# Fitting a Minibinder to a PIN-Family Toxin

The surface covered by this binder is a mostly helical, hydrophobic patch edged with charged side chains. It belongs to a putative PIN-family toxin component of a Bacteroidota toxin-antitoxin system.

Target: MNPKKIILDTNLWISFLISEKFNQIDRLIENKEIIIVFSEELIEEFIDVVNRPKLKKYFSKKDIERVLECLDEFALLVEVKSNVKICRDKKDNFLLNLSIDSEADFLLTGDKDLLVLEKIKSTKIVTFSHFITSLA

Starting binder: QSESEPDAERLRKLIKELQKNGNLGEISDESLREVIELIKALLDSPGFNPREIFAAVIFLVEYLEKVAEQ

The two are predicted to dock like this:
């Protein structure tokens, strides 16, 4: 059984952390019905952030490796090489290019500029609510 | 088992407070250190939820992007 590849918009991640909607995602991950896609570019930004002078003394090299091992074990990490520029917003185009290069099944977002596209290549662009309903 | 839940709840509450106050660019070094310590405690806990690590990573990246824009 192949899990569905899911990309979440950054705002959905923070919303899920704060609210109790994460229980639905947790069950899908545990059952291997979905796998979350992250970009390798996010990993590079994280490494850059934790190496800044304010943070470097609080994150050892071993701590960074532990975070990276968690990301590598529980997510699908993809390098973005595509460069389509369909949207005005650079961050929206990055999500579209990640969708292309990961061959993601779904891009979950509340952004109407992305939703209006309906899909990009084989990736369906939908809200979280529509995604959950489509699984029924 | 689920013994990491107190640290995860502390992390969620801290991030919620920081985001609710609209003070991402005003986060003190002490609050930032607390987020980092909670990430490390979660990683040390048996049975931690990887999703919480994912969200904390994204929060740190977004936080420092906003600080750099100022």
């Amino acid at each position: 059984m192949n899990p569905k590849k899911i990309i979440l918009d950054t705002n959905l991640w923070i919303s899920f952390l704060i609210s109790e909607k994460f229980n639905q995602i947790d069950r899908l991950i545990e059952n291997k019905e979905i796998i979350i896609v992250f970009s390798e570019e996010l990993i590079e930004e994280f490494i850059d952030v934790v190496n800044r002078p304010k943070l470097k003394k609080y994150f050892s090299k071993k701590d960074i490796e532990r975070v990276l091992e968690c990301l590598d074990e529980f997510a699908l990490l993809v390098e973005v090489k595509s460069n389509v520029k369909i949207c005005r917003d650079k961050k929206d185009n990055f999500l579209l290019n990640l969708s292309i290069d990961s061959e993601a099944d779904f891009l979950l977002t509340g952004d109407k500029d992305l939703l209006v596209l309906e899909k990009i290549k084989s990736t369906k662009i939908v809200t979280f609510s529509h995604f959950i309903t489509s699984l029924a | 088992q689920s013994e990491s839940e107190p640290d995860a709840e502390r992390l969620r509450k801290l991030i919620k407070e920081l985001q609710k106050n609209g003070n991402l660019g005003e986060i003190s070094d002490e609050s930032l250190r607390e987020v980092i310590e909670l990430i490390k405690a979660l990683l040390d806990s048996p049975g931690f939820n990887p999703r919480e690590i994912f969200a904390a990573v994204i929060f740190l990246v977004e936080y420092l992007e906003k600080v750099a824009e100022q």

All structures and effects of sequence changes here are inferred by computation, not measured. Each variant is compared with the incumbent, the best design so far, and its swaps carry forward only if it takes over.

## L32F, L43Y and R51Q

Binder Leu32 touches target Leu55, and binder Leu43 meets target Arg66 and Val67. The binder's Arg51 lies against target Trp13 and Phe22 and forms a salt bridge with Asp26.

The thing to know about this trio is that it greatly weakens the predicted interaction. No reliable pose emerges, so crowding and lost charge pairing are only possible explanations.

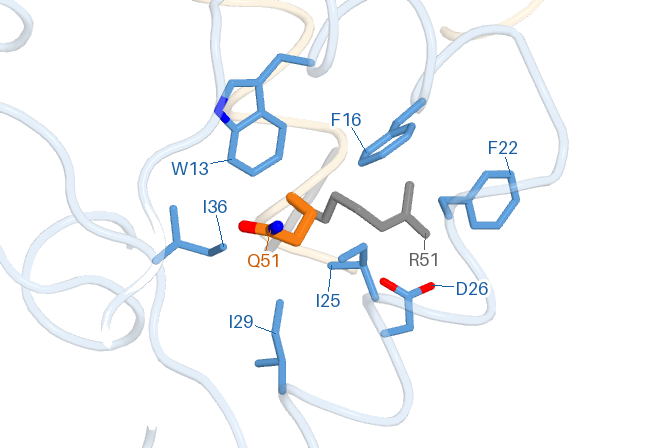
R51Q overlaid on the earlier pose near target Trp13, Phe22 and Asp26, with the old side chain gray, the new one orange and target residues blue. Throughout, dashed lines are the polar contacts of just the one model drawn; some don't hold up in repeat predictions, and the text doesn't count them.

## L60M

Binder Leu60 only grazes target Phe46, Val49 and Phe59. If the binder takes on L60M, its engagement will likely be preserved. Methionine settles against both phenylalanines, but a salt bridge to target Arg66 disappears elsewhere, perhaps offsetting the gain.

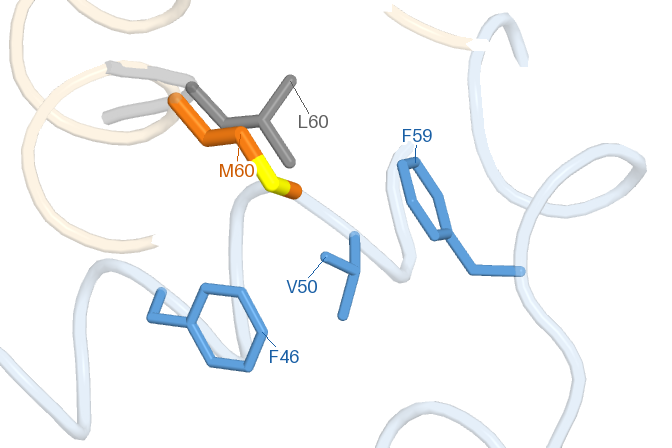
L60M beside target Phe46, Val50 and Phe59.

## R12Y and R33F

Binder Arg12 rests on target Leu17, and binder Arg33 on target Tyr58. With both swapped, binding holds steady, per the model. The tyrosine spreads across target Ile14, Ser15, Leu17 and Ile18, while the phenylalanine keeps Tyr58. Neither site appears to need a positive charge.

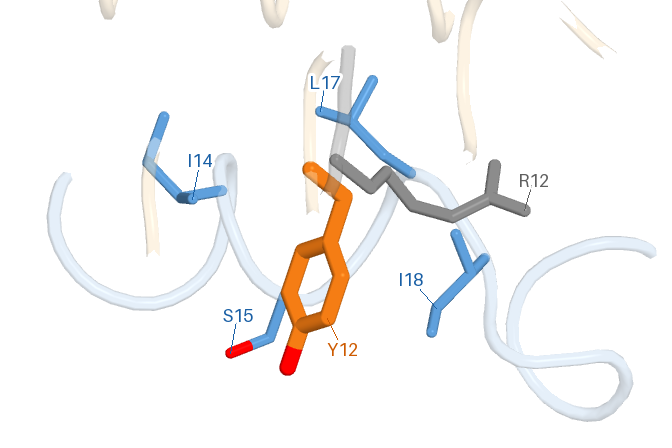
R12Y near target Ile14, Ser15, Leu17 and Ile18, with the old binder overlaid on the new pose.

## I36V

Binder Ile36 nestles among target Leu55, Tyr58 and Phe59. When I36V enters the incumbent, predicted binding stays about level. Valine reaches the same partners, suggesting that isoleucine's extra carbon is dispensable.

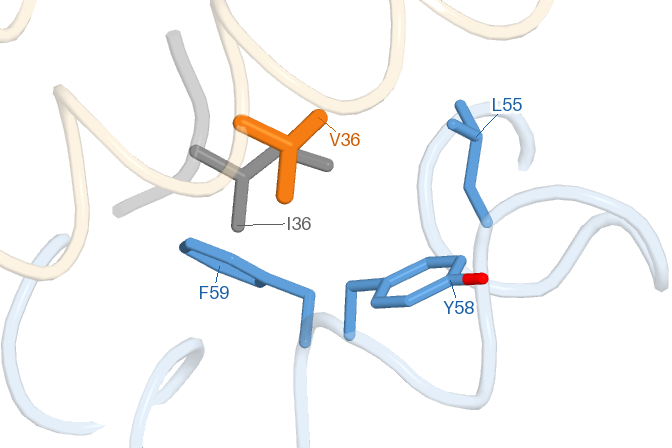
I36V among target Leu55, Tyr58 and Phe59.

## I58L

Binder Ile58 contacts target Thr10, Trp13 and Phe38. Judged against the incumbent, I58L confers essentially no change in predicted binding. Leucine trades target Phe38 for Leu42, apparently an even exchange of hydrophobic neighbors.

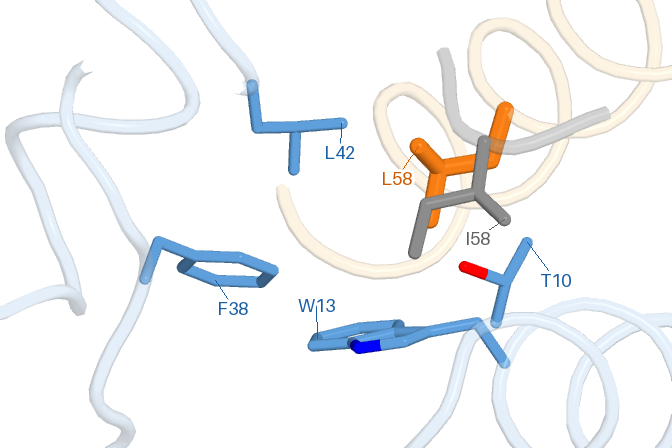
I58L with target Thr10, Trp13, Phe38 and Leu42.

## D29A

Binder Asp29 forms a salt bridge with target Lys54. The point about D29A is that it leaves the predicted interaction much as it was. Alanine makes no lasting contact, so the bridge probably contributes little, as is common where water competes for the charges.

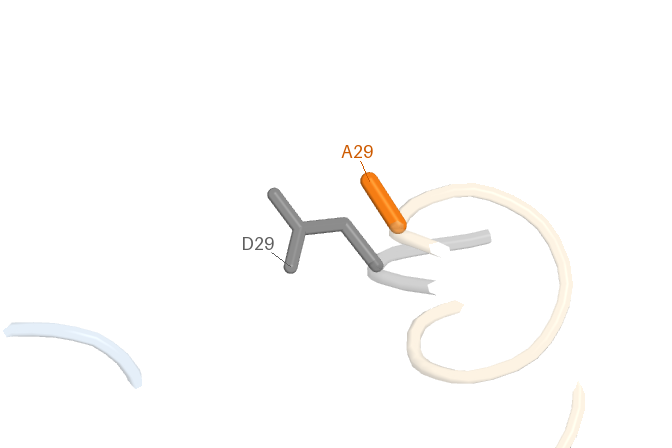
D29A with the old binder overlaid on the new pose and no target residue close enough to draw.

## D29E, F54P and I58Y

Binder Asp29 pairs with target Lys54, while binder Phe54 and Ile58 share target Trp13 and Phe38. If the binder takes all three swaps, its engagement will likely be severely impaired. No trustworthy pose results. Proline may disrupt the helix and tyrosine may crowd the interface, but their effects cannot be separated.

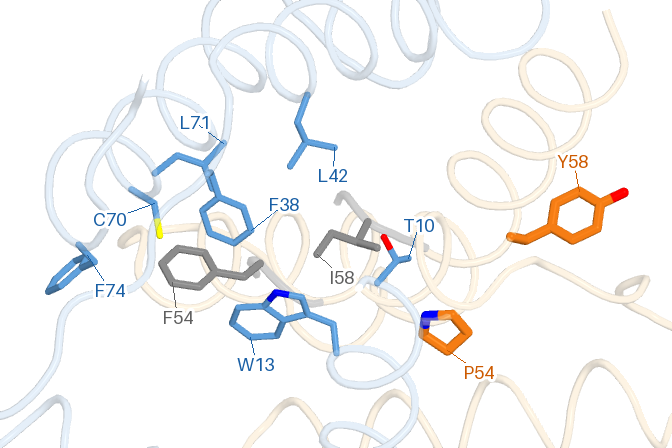
F54P and I58Y overlaid on the earlier pose near target Trp13, Phe38, Leu71 and Phe74.

## F54M and I58A

Binder Phe54 covers target Trp13, Phe38, Leu71 and Phe74, with binder Ile58 alongside on target Thr10, Trp13 and Phe38. With both replaced, modelled binding holds steady. Methionine finds target Ile36, Phe38 and Leu71, and alanine retains Trp13. Neither an aromatic ring at binder position 54 nor bulk at 58 seems essential.

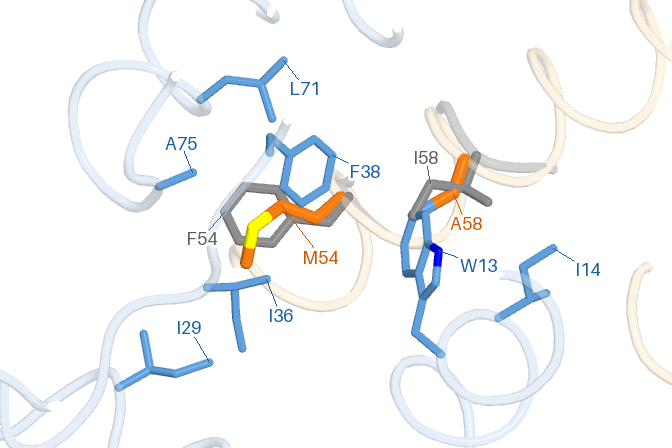
F54M and I58A near target Trp13, Ile36, Phe38 and Leu71.

## I15V, F48N and E62N

Binder Ile15, Phe48 and Glu62 touch target Leu17, Cys70 and Thr10, respectively. When these swaps are introduced, predicted binding hardly moves. On the binder, Val15 merely brushes the target, Asn48 loses steady contact, and Asn62 stays with target Thr10. The lost packing is probably secondary.

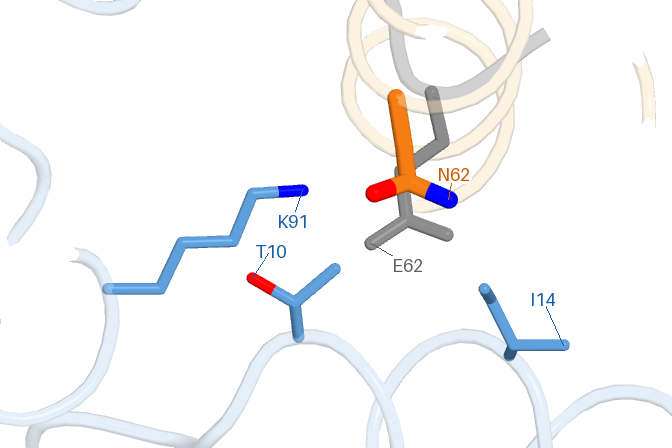
E62N near target Thr10, Ile14 and Lys91.

## E65D

Binder Glu65 bridges to target Lys91 but sits near the like-charged Glu45. Against the incumbent, E65D confers no appreciable change in computed binding. The shorter aspartate loses the bridge and remains near target Glu45, so this charge pair also looks expendable.

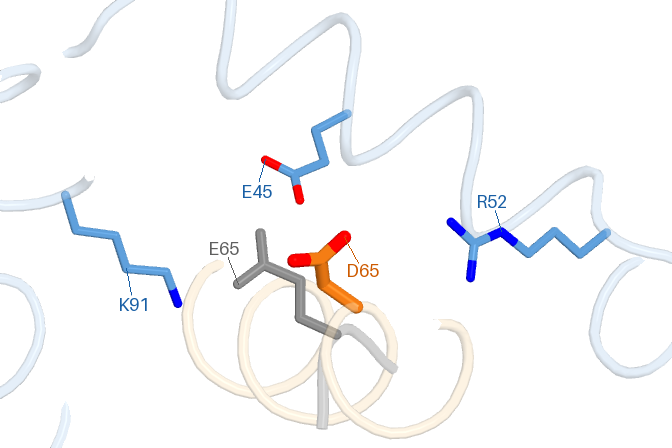
E65D near target Glu45, Arg52 and Lys91.

## K40V, L43W and L60Y

Binder Lys40 hydrogen-bonds to the backbone of target Tyr58 and pairs with Asp63. Binder Leu43 meets target Arg66 and Val67, while binder Leu60 skims target Phe46, Val49 and Phe59.

The thing to know about this combination is that it weakens the predicted interaction. Tryptophan reaches target Phe59 and Val67, and tyrosine reaches Phe46 and Phe59. Valine cannot reproduce the lysine's polar bonds, a plausible cost, though either aromatic swap could share responsibility.

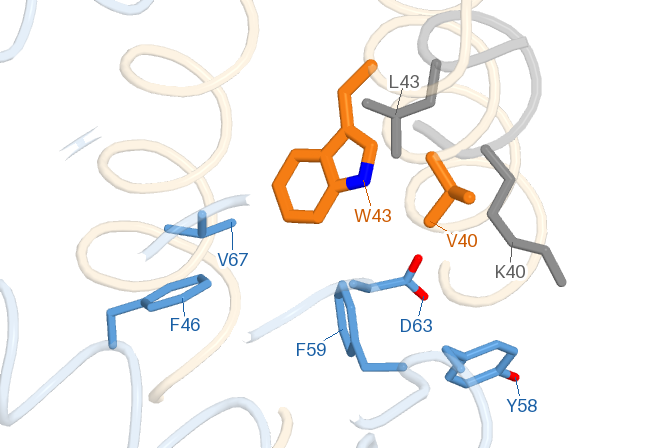
L43W and K40V near target Tyr58, Phe59, Asp63 and Val67, with the old binder overlaid on the new pose.

## K40Y and D44E

Binder Lys40 links to target Tyr58 and Asp63, and binder Asp44 pairs with target Arg66. If the binder adopts both swaps, its engagement will likely be impaired. Glutamate keeps its salt bridge, whereas tyrosine only leans on target Asp63. Suspicion again falls on losing the lysine, although it is never replaced alone.

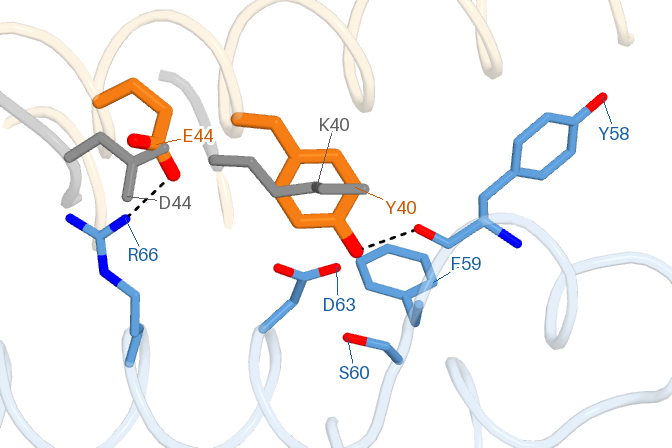
K40Y and D44E near target Tyr58, Asp63 and Arg66.

## I58G, L64G and V67T

Binder Ile58 touches target Thr10, Trp13 and Phe38, binder Leu64 touches target Val49 and Leu55, and binder Val67 has no steady partner. With these swaps, binding rises, per the model, and the variant becomes the incumbent.

Binder Gly58 scarcely touches the target, but the Gly64 backbone and Thr67 both hydrogen-bond to target Arg52. Binder Arg51 also gains hydrogen bonds to target Asn23 and the Leu17 backbone. Removing bulk may let the helix reseat, though no single swap can be credited.

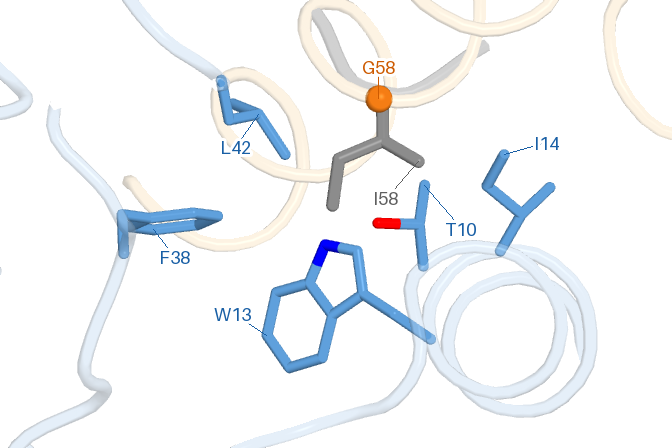
I58G near target Thr10, Trp13, Ile14 and Phe38.

## I27V and V57M

Binder Ile27 just brushes target Lys54, and binder Val57 rests on target Phe46. When both swaps enter the new incumbent, predicted binding holds steady. Valine loses steady contact, while methionine extends among target Phe38, Ile43, Phe46 and Leu71. The contacts do not explain why that reach brings no gain.

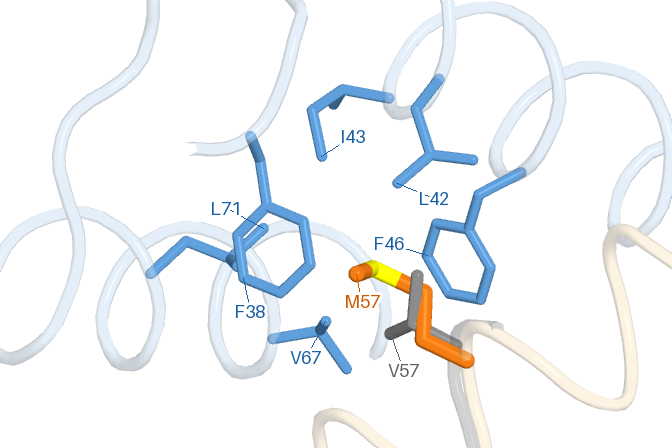
V57M among target Phe38, Ile43, Phe46 and Leu71.

## A55L

Binder Ala55 touches target Leu17. Judged against the incumbent, A55L confers improved predicted binding and carries forward. The new leucine spans target Ile14, Leu17 and Ile18, probably burying hydrophobic surface that alanine is too short to cover. Here the gain belongs to a single swap.

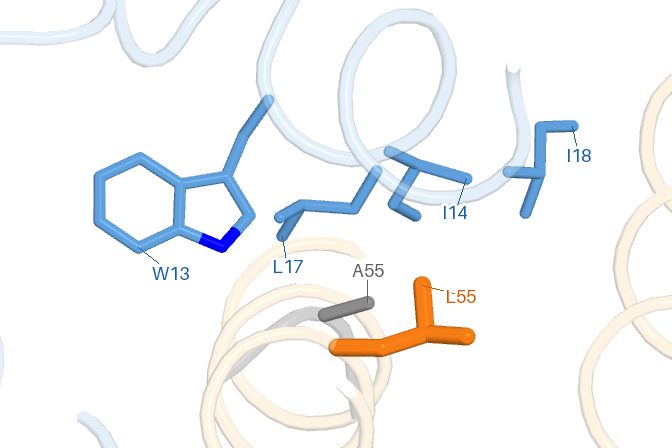
A55L beside target Trp13, Ile14, Leu17 and Ile18.

## R51E, G64D and A68S

Binder Arg51 now bonds to target Asn23, Asp26 and the backbones of Leu17 and Ser19. Binder Gly64 hydrogen-bonds to target Arg52, which binder Ala68 grazes.

The thing to know about these swaps is that they sharply weaken the predicted interaction. The pose changes: binder Glu51 lands by target Lys112, binder Asp64 lies against target Arg52, and the serine has no steady partner. Charge reversal beside target Asp26 is a likely contributor, consistent with the earlier variant containing R51Q, but neither isolates that position.

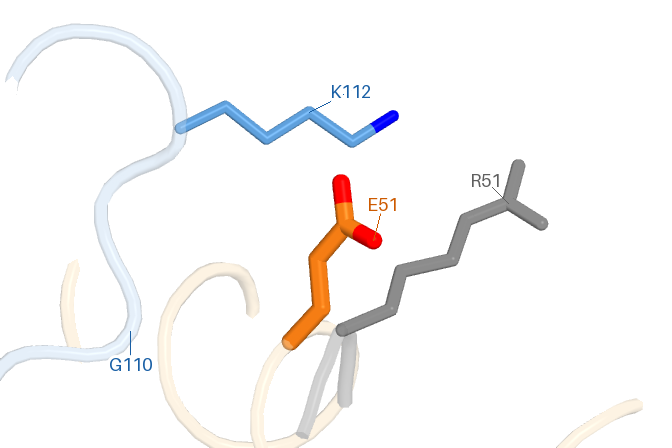
R51E near target Gly110 and Lys112, with the old binder overlaid on the new pose.

## R33E and L60F

Binder Arg33 touches and hydrogen-bonds to target Tyr58, while binder Leu60 now sits against target Phe46 and Phe59. If the binder takes on this pair, its engagement will likely be enhanced, so both swaps are kept.

Glutamate preserves the contacts with target Tyr58, and phenylalanine fits among target Phe46, Val50, Leu55 and Phe59. Fuller packing may help, but R33E could contribute too. Size alone is no guarantee, since methionine and tyrosine appeared here in unimproved variants of the starting design.

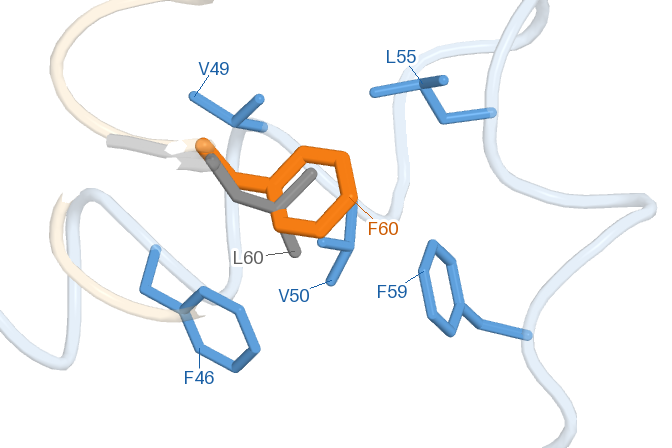
L60F among target Phe46, Val49, Val50, Leu55 and Phe59.

## The resulting design

The overall best carries R33E, A55L, I58G, L60F, L64G and V67T. It is predicted to bind far better than the start, with a confidently modelled interface.

Final binder: QSESEPDAERLRKLIKELQKNGNLGEISDESLEEVIELIKALLDSPGFNPREIFLAVGFFVEYGEKTAEQ

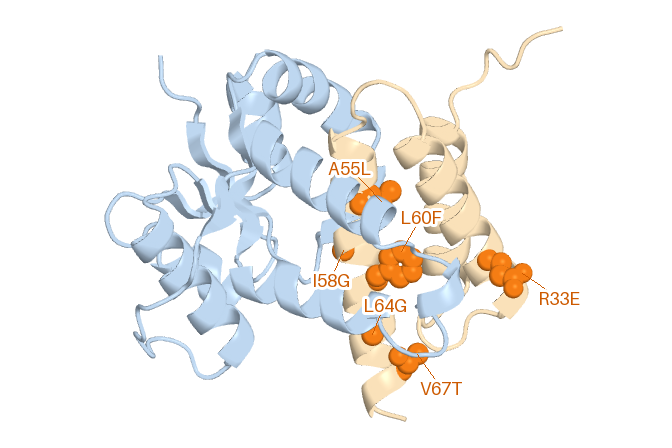
The final complex, with the target pale blue, the binder pale orange and side chains that differ from the start as orange spheres.

## What this target wants

The predictions favor a hydrophobic core held between polar anchors. The clearest evidence supports leucine at binder position 55, covering target Ile14, Leu17 and Ile18. Nonpolar side chains at binder positions 36, 54 and 57 supply further packing, with some latitude in shape.

Grouped swaps more tentatively favor binder Phe60 in the pocket by target Phe46 and Phe59, glycine at binder positions 58 and 64, and binder Thr67 facing target Arg52. They also favor keeping binder Arg51 opposite target Asp26 and binder Lys40 opposite target Asp63, both of which hydrogen-bond to target backbone as well. The salt bridges from binder positions 29 and 65 appear optional.

The predictions argue against removing either positive anchor, placing proline at binder position 54, or putting large aromatics at 43 or 58, although each was tried only alongside other swaps.